# Fitting a nanobody to a Gardnerella cytidylyltransferase

The surface this nanobody covers is a helical stretch flanked by loops, mixing hydrophobic side chains with polar and charged ones. It belongs to 2-C-methyl-D-erythritol 4-phosphate cytidylyltransferase from Gardnerella vaginalis.

Target sequence: MHAVLLQAGGIGIRTGYNIPKQFIPVKEKPIIAHTLECFQNNDSVDEIYISCLTDWITTLRIICKNYNFTKVQHIFDGGKNIFESTSKCIDGIQQNINTNPLILIHEAVRPLVTSKMIEDSFYVAEKFGNAVACYEQIDETASIENCKITSLNFSQNLFVIQNPHTFRLKKLLWAYQHKNENFGYQGTAVLMNRLGETLHCSKGDRDCFKITYEEDIRRFEMLLNQRNHNQ

Starting nanobody: QVQLQESGGGLVQPGGSLRLSCTASESTLSPYIMGWYRQISGKERELVARILVVVGLTDYSDSVKGRFTITRDNTKNTVYLQMNSLKRGDTAVYYCNAEFYVGGKTIDIWGQGTQVTVSS

Predicted structure:
Amino acid sequence: MHAVLLQAGGIGIRTGYNIPKQFIPVKEKPIIAHTLECFQNNDSVDEIYISCLTDWITTLRIICKNYNFTKVQHIFDGGKNIFESTSKCIDGIQQNINTNPLILIHEAVRPLVTSKMIEDSFYVAEKFGNAVACYEQIDETASIENCKITSLNFSQNLFVIQNPHTFRLKKLLWAYQHKNENFGYQGTAVLMNRLGETLHCSKGDRDCFKITYEEDIRRFEMLLNQRNHNQ
Amino acid sequence: QVQLQESGGGLVQPGGSLRLSCTASESTLSPYIMGWYRQISGKERELVARILVVVGLTDYSDSVKGRFTITRDNTKNTVYLQMNSLKRGDTAVYYCNAEFYVGGKTIDIWGQGTQVTVSS
């Protein structure tokens, strides 16, 4: 059984809009609805669970009803931070499921996830126990302090980590129960790595970027138009 | 401060029509959800219809689907409820509601209520 946990708990005001990013309309559809369609319409996805800002759960229910997102099983209150939100959601999923499903974790503000990325994430996780979407970094990277380059990275085989991330439910439950205060929270993949798990790369796509700034909205719309034109 | 200005209620015969209007007062704030709830005498307030004003997505109670239509005019911060095929059971006080997103919180604002009476 393949489930999706969609993370929609971010407040995100950096786009110049007065509402959370995941609810900003692009082509008259909220960003979260674009993302949900990708999972709703994929035959590898059985169930969808969503972590949502408390004050926006009603809005999200209206969206799901209007777009007929029938795979959405539950919308969890996102709590006070992303770690509590994720922990609450995996606990809630476990209460309704006695098996050990694969859980694909994805941010609502990455609407250009592809069917191939979704399918490969589940495939790699079935085979190796986990999957972390990655794409090749072809540009040189650097560390910067006070506007000065302090180091350059010339390593071959450098990859950018993105969503989706797929893990077994029981592994997620274990990891979130054993989080050390000294780890901080930087994401599920980082948590798993710090707890000693070997992570396995799945297919990424540089177009599956996180909408963060106003220009990202225009980039998303441009790429969405290209998809619609090519159909 | 934001206030809601409601209009359009009244007395109508069964099978007739009415159109309600609700305008959010001028401010730097724009509502995200607007709609109507009603209170039938002796009962609790219930949803009639609401609209996500930015994207135009709607939500109707089962009792009014196909008979009532909610629409918006975002240039005026106004929503309209077209009520067709009215029944005696639609008699109620209809309250406009608007939700605003301010400083990371939602705020509910309610109108004063508008009487709709369906009677022969």
């Amino acid at each position: 059984m393949h489930a999706v946990l969609l993370q929609a708990g971010g407040i995100g005001i950096r786009t110049g809009y007065n509402i959370p990013k995941q609810f900003i309309p692009v082509k008259e559809k909220p960003i979260i609805a674009h993302t949900l369609e990708c999972f709703q319409n994929n035959d590898s996805v059985d169930e969808i669970y969503i972590s949502c800002l408390t004050d926006w759960i009603t809005t999200l229910r209206i969206i799901c009803k209007n777009y007929n997102f029938t795979k959405v099983q539950h919308i969890f209150d996102g709590g006070k931070n992303i770690f509590e939100s994720t922990s609450k959601c995996i606990d809630g999923i476990q209460q309704n499921i006695n098996t050990n499903p694969l859980i694909l974790i994805h941010e609502a503000v990455r609407p250009l996830v592809t069917s191939k990325m979704i399918e490969d994430s589940f495939y790699v996780a079935e085979k190796f126990g986990n999957a972390v979407a990655c794409y090749e970094q072809i540009d040189e990277t650097a560390s910067i302090e006070n506007c000065k380059i302090t180091s350059l990275n010339f390593s071959q085989n450098l990859f950018v980590i993105q969503n989706p991330h797929t893990f077994r439910l029981k592994k997620l439950l274990w990891a979130y129960q054993h989080k050390n205060e000294n780890f901080g929270y930087q994401g599920t993949a980082v948590l798993m790595n710090r707890l000693g798990e070997t992570l396995h790369c799945s297919k990424g796509d540089r177009d599956c970027f996180k909408i963060t700034y106003e220009e990202d909205i225009r980039r998303f719309e441009m790429l969405l138009n290209q998809r619609n034109h090519n159909q | 401060q934001v206030q809601l200005q409601e209009s359009g209620g009244g007395l109508v015969q069964p099978g007739g029509s009415l159109r309600l209007s609700c305008t959010a007062s001028e401010s730097t704030l724009s509502p995200y959800i607007m709609g109507w709830y009603r209170q039938i005498s002796g009962k609790e307030r219930e949803l009639v219809a609401r609209i996500l004003v930015v994207v135009g997505l709607t939500d109707y109670s089962d009792s009014v689907k196909g008979r009532f239509t909610i629409t918006r005019d975002n240039t005026k911060n106004t929503v309209y409820l077209q009520m067709n095929s009215l029944k005696r059971g639609d008699t109620a006080v209809y309250y406009c509601n608007a939700e605003f997103y301010v400083g990371g919180k939602t705020i509910d604002i309610w109108g004063q209520g508008t009487q709709v009476t369906v009677s022969s």

Every structure here is a computed prediction, and every outcome is judged from the modelled interface rather than measured.

## I33L/V53T

The binder's Ile33, in CDR1, grazes target Thr59, while its Val53, in CDR2, has no consistent partner. What does I33L/V53T do?

The pair is predicted to stabilize the complex, and both mutations enter the best design so far. Leu33 brushes target Ile62, Thr53 still has no partner, and binder Thr106 gains contact with target Trp56. The loops may settle differently, but neither mutation can be credited alone.

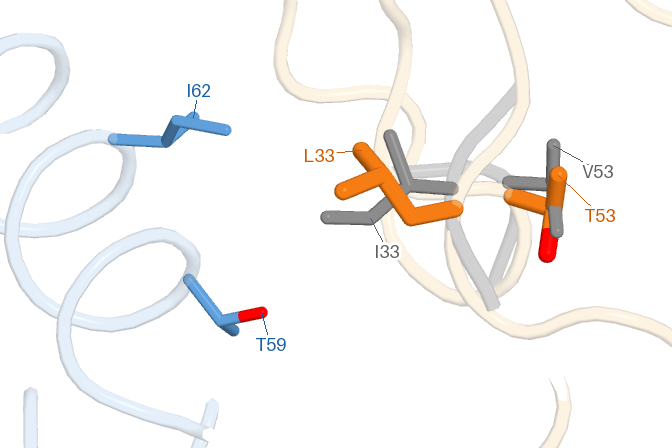
I33L/V53T near target Thr59 and Ile62, with old side chains in gray, new ones in orange and target residues in blue. In every panel, a dashed line is a polar contact in that particular model; the text goes by what most predictions agree on, which may be fewer bonds.

## L29F/L57K

Binder Leu29 just reaches target Asn18, whereas Leu57 in CDR2 rests against the target's Ile63, Asn66 and Tyr67. How does L29F/L57K fare?

Strong destabilization is predicted, and the variant cannot be placed reliably on the target. A charge against the largely nonpolar patch at Ile63 and Tyr67 could be costly, though the phenylalanine may also contribute.

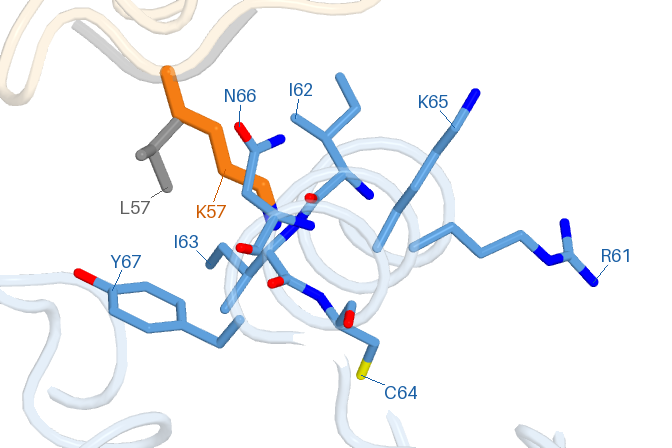
L57K, overlaid on the earlier design's pose, beside target residues Arg61 through Tyr67.

## T58Y

Binder Thr58 hydrogen-bonds through its backbone to target Asn66. What happens with T58Y?

The mutation is predicted to destabilize the complex. Tyr58 makes the same backbone bond, so the contacts do not explain the loss.

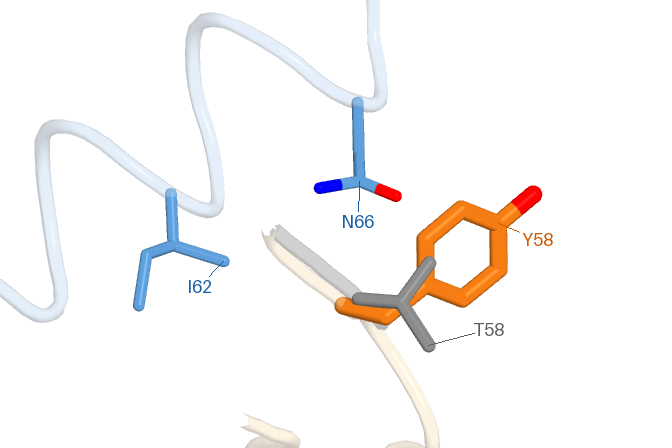
T58Y with target Ile62 and Asn66.

## L52W

In CDR2, Leu52 lies against Thr59 and Ile62 of the target helix. What follows from L52W?

Tryptophan is predicted to destabilize the complex severely, and no trustworthy binding arrangement emerges. Its rigid double ring probably fits poorly where leucine meets the helix.

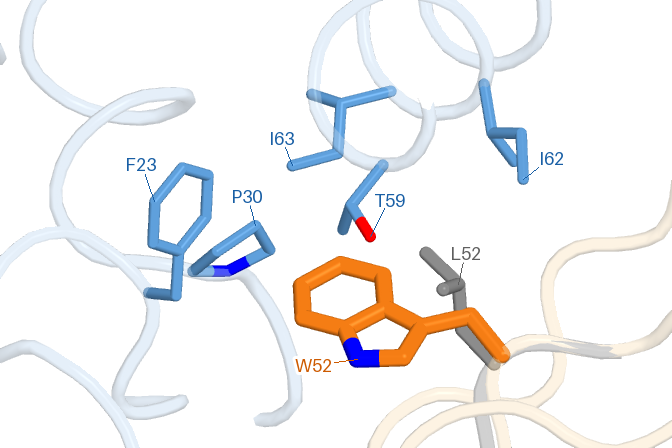
L52W among target Phe23, Pro30, Thr59, Ile62 and Ile63.

## T106S

Thr106 in CDR3 hydrogen-bonds to target Asp55 and touches both that residue and Trp56. What is the effect of removing its methyl group with T106S?

Predicted stability is essentially unchanged, and threonine stays. Ser106 still touches target Asp55, bonds to it through the backbone, and forms a hydrogen bond to target Trp56. The methyl group appears to add little.

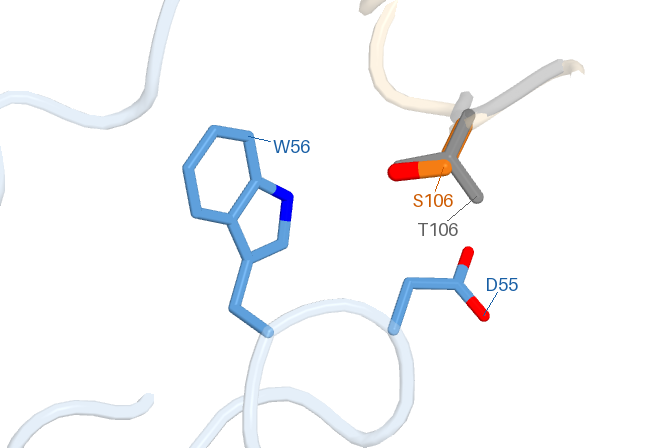
T106S beside target Asp55 and Trp56.

## L52M/Y101L

Binder Leu52 meets target Thr59 and Ile62. Tyr101 in CDR3 nestles among target Asn18, Ile19, Pro20 and Trp56 and hydrogen-bonds to the backbone of target Ile11. Where does L52M/Y101L lead?

Together they are predicted to destabilize the complex greatly. Met52 keeps its partners and adds target Ile63, while Leu101 loses Pro20 and the bond to Ile11. Removing the tyrosine's ring and hydroxyl is a plausible cause, but this trial cannot separate the two mutations.

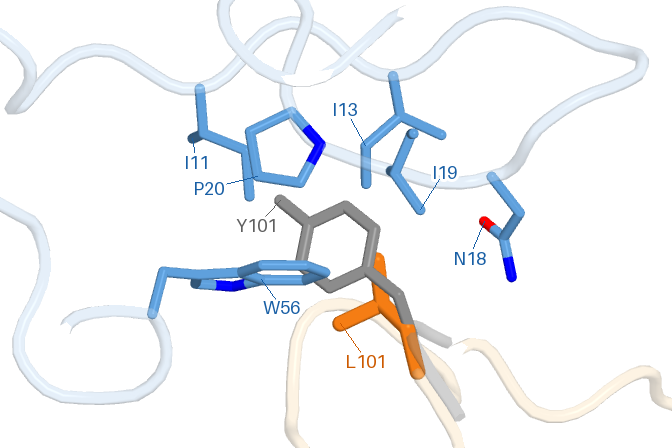
Y101L with target Ile11, Ile13, Asn18, Ile19, Pro20 and Trp56.

## T106K

Binder Thr106 touches target Trp56 and bonds to the acidic Asp55. What does a positive charge, from T106K, do here?

The complex is predicted to be about as stable as before, so the mutation is set aside. Lys106 touches Asp55 without a salt bridge or hydrogen bond and leaves Trp56, while binder Tyr32 loses target Ile19. Position 106 seems tolerant, perhaps because its side chain can face solvent.

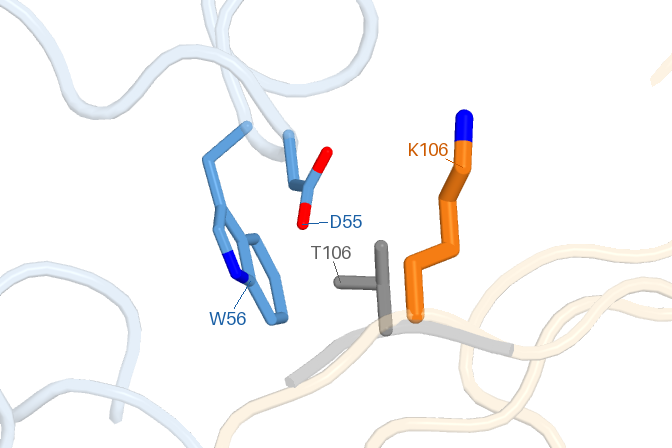
T106K next to target Asp55 and Trp56.

## L57V

Binder Leu57 spans target Ile63, Asn66 and Tyr67. How does the complex respond to L57V, which is still hydrophobic but a carbon shorter?

The prediction is a large destabilization. Val57 reaches only Asn66, and binder Thr58 loses its backbone bond to that residue, although binder Leu52 picks up Ile63. Valine is probably too short to fill the space that leucine occupies.

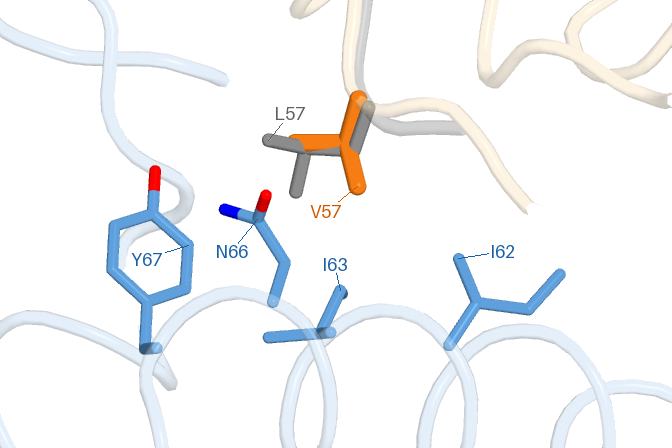
L57V facing target Ile62, Ile63, Asn66 and Tyr67.

## L29S/T106S

Binder Leu29 skims target Asn18, and binder Thr106 engages target Asp55 and Trp56. What if both become serine, in L29S/T106S?

Predicted stability hardly moves, and neither mutation is kept. Ser29 still skims Asn18, Ser106 holds Asp55 with a backbone bond but lets go of Trp56, and binder Tyr32 loses target Ile19. Neither original side chain seems to bear much of the load.

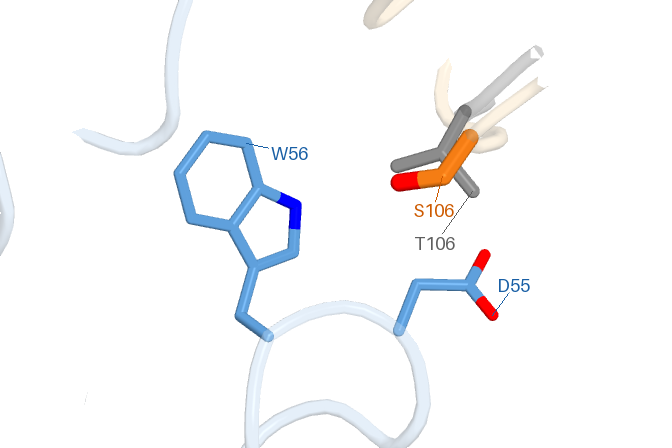
T106S, from the double mutation, with target Asp55 and Trp56.

## E99L

Glu99 in CDR3 makes no lasting contact with the target. Does E99L make a difference?

It is predicted to stabilize the complex and joins the best design so far. Leu99 has no regular target partner either. Elsewhere, binder Tyr101 gains a backbone hydrogen bond to target Asn18, while binder Tyr32 and Thr106 lose target Ile19 and Trp56, respectively. The benefit is presumably indirect, perhaps through how CDR3 sits once the charge is gone.

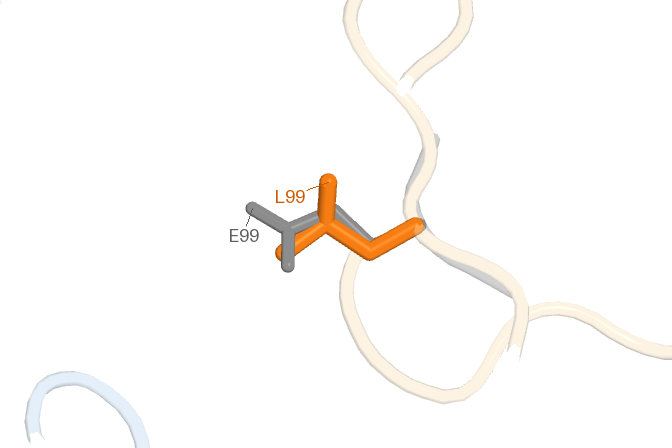
E99L, with no target residue near enough to be drawn.

## L52S

Binder Leu52 now contacts target Thr59, Ile62 and Ile63. What comes of making it small and polar with L52S?

Serine is predicted to destabilize the complex. It only grazes Thr59, binder Val54 and Val55 lose target Pro25, and binder Tyr101 loses its bond to target Asn18. New contacts form with target Asp55 and Thr58, but apparently cannot replace the hydrophobic packing.

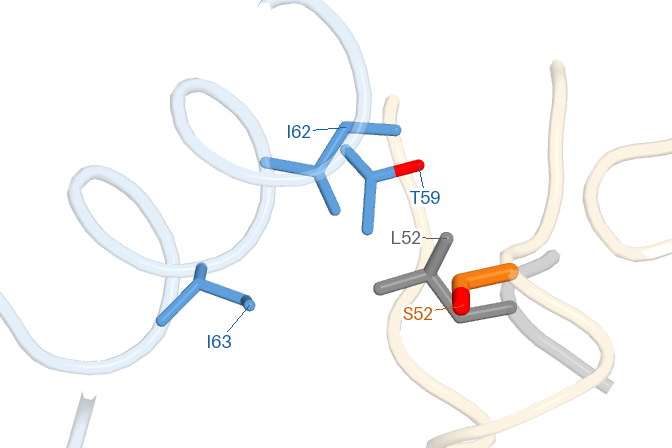
L52S opposite target Thr59, Ile62 and Ile63.

## L57M

Binder Leu57 presents a branched side chain to target Ile63, Asn66 and Tyr67. How does the longer, unbranched one of L57M compare?

Methionine is predicted to destabilize the complex sharply. Yet it keeps those partners and adds target Pro30, and binder Tyr101 gains a bond to the backbone of target Ile11. The contacts leave this unexplained, although holding a flexible methionine in place may carry a cost.

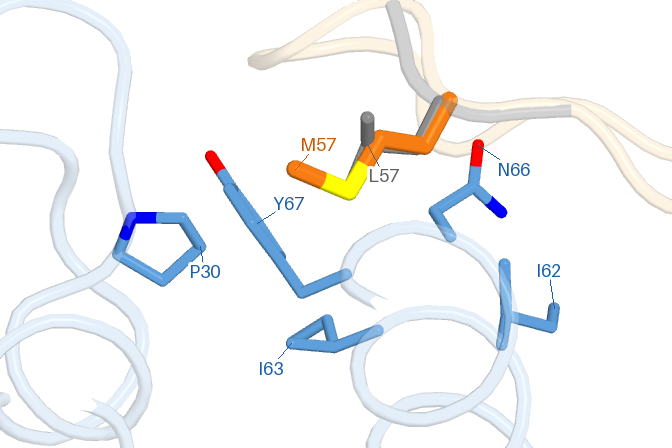
L57M with target Pro30, Ile62, Ile63, Asn66 and Tyr67.

## V54F

Val54 in CDR2 leans on target Pro25. What does an aromatic ring, from V54F, do in its place?

Stabilization is predicted, making this the best design so far. Phe54 trades Pro25 for the target's Ile19, Phe23, Trp56 and Thr59. The ring likely fills a hydrophobic hollow between loop and helix that valine cannot reach.

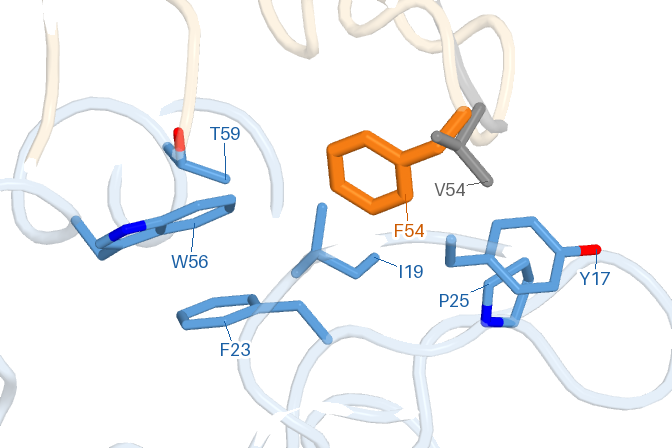
V54F among target Tyr17, Ile19, Phe23, Pro25, Trp56 and Thr59.

## L52F

With Phe54 in the binder, its Leu52 still sits on target Thr59, Ile62 and Ile63. What does L52F bring?

This mutation is predicted to destabilize the complex substantially. Phe52 loses Ile62, and Phe54 gives up target Phe23, Trp56 and Thr59 while gaining Tyr17. The new ring seems to push its neighbour out of the hollow.

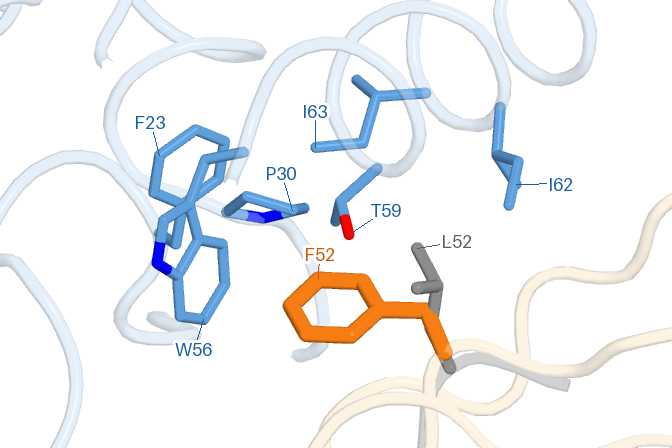
L52F with target Phe23, Pro30, Trp56, Thr59, Ile62 and Ile63.

## I33L/V53T/V54F/E99L

The best design overall carries these four mutations. Together they are predicted to stabilize the complex greatly relative to the start, and the interface is modelled with confidence.

Final sequence: QVQLQESGGGLVQPGGSLRLSCTASESTLSPYLMGWYRQISGKERELVARILTFVGLTDYSDSVKGRFTITRDNTKNTVYLQMNSLKRGDTAVYYCNALFYVGGKTIDIWGQGTQVTVSS

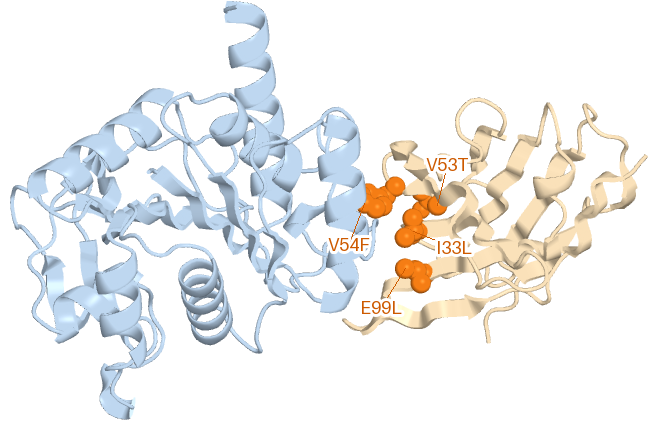
The whole final complex, with the target in pale blue, the binder in pale orange and the mutated side chains as orange spheres.

The predictions favor a hydrophobic CDR2 of closely matched shape. Binder position 52 prefers leucine against target Thr59, Ile62 and Ile63, position 57 prefers leucine against target Ile63, Asn66 and Tyr67, and position 54 benefits from a phenylalanine that reaches target Phe23 and Trp56.

Around this core, the favored design keeps Tyr101 against the target loop, a backbone bond from binder Thr58 to target Asn66, and a salt bridge from binder Asp59 to target Lys65. It has leucine in place of glutamate at position 99 and carries Leu33 and Thr53 as a pair. Binder position 106 tolerates serine or lysine, and position 29 appears to accept serine.

The predictions argue against aromatic rings or serine at binder position 52, and against valine or methionine at 57. Lysine at 57, phenylalanine at 29, methionine at 52 and leucine at 101 are suspect, though each is seen only alongside another mutation. On this surface, fit appears to matter more than added bulk or extra contacts.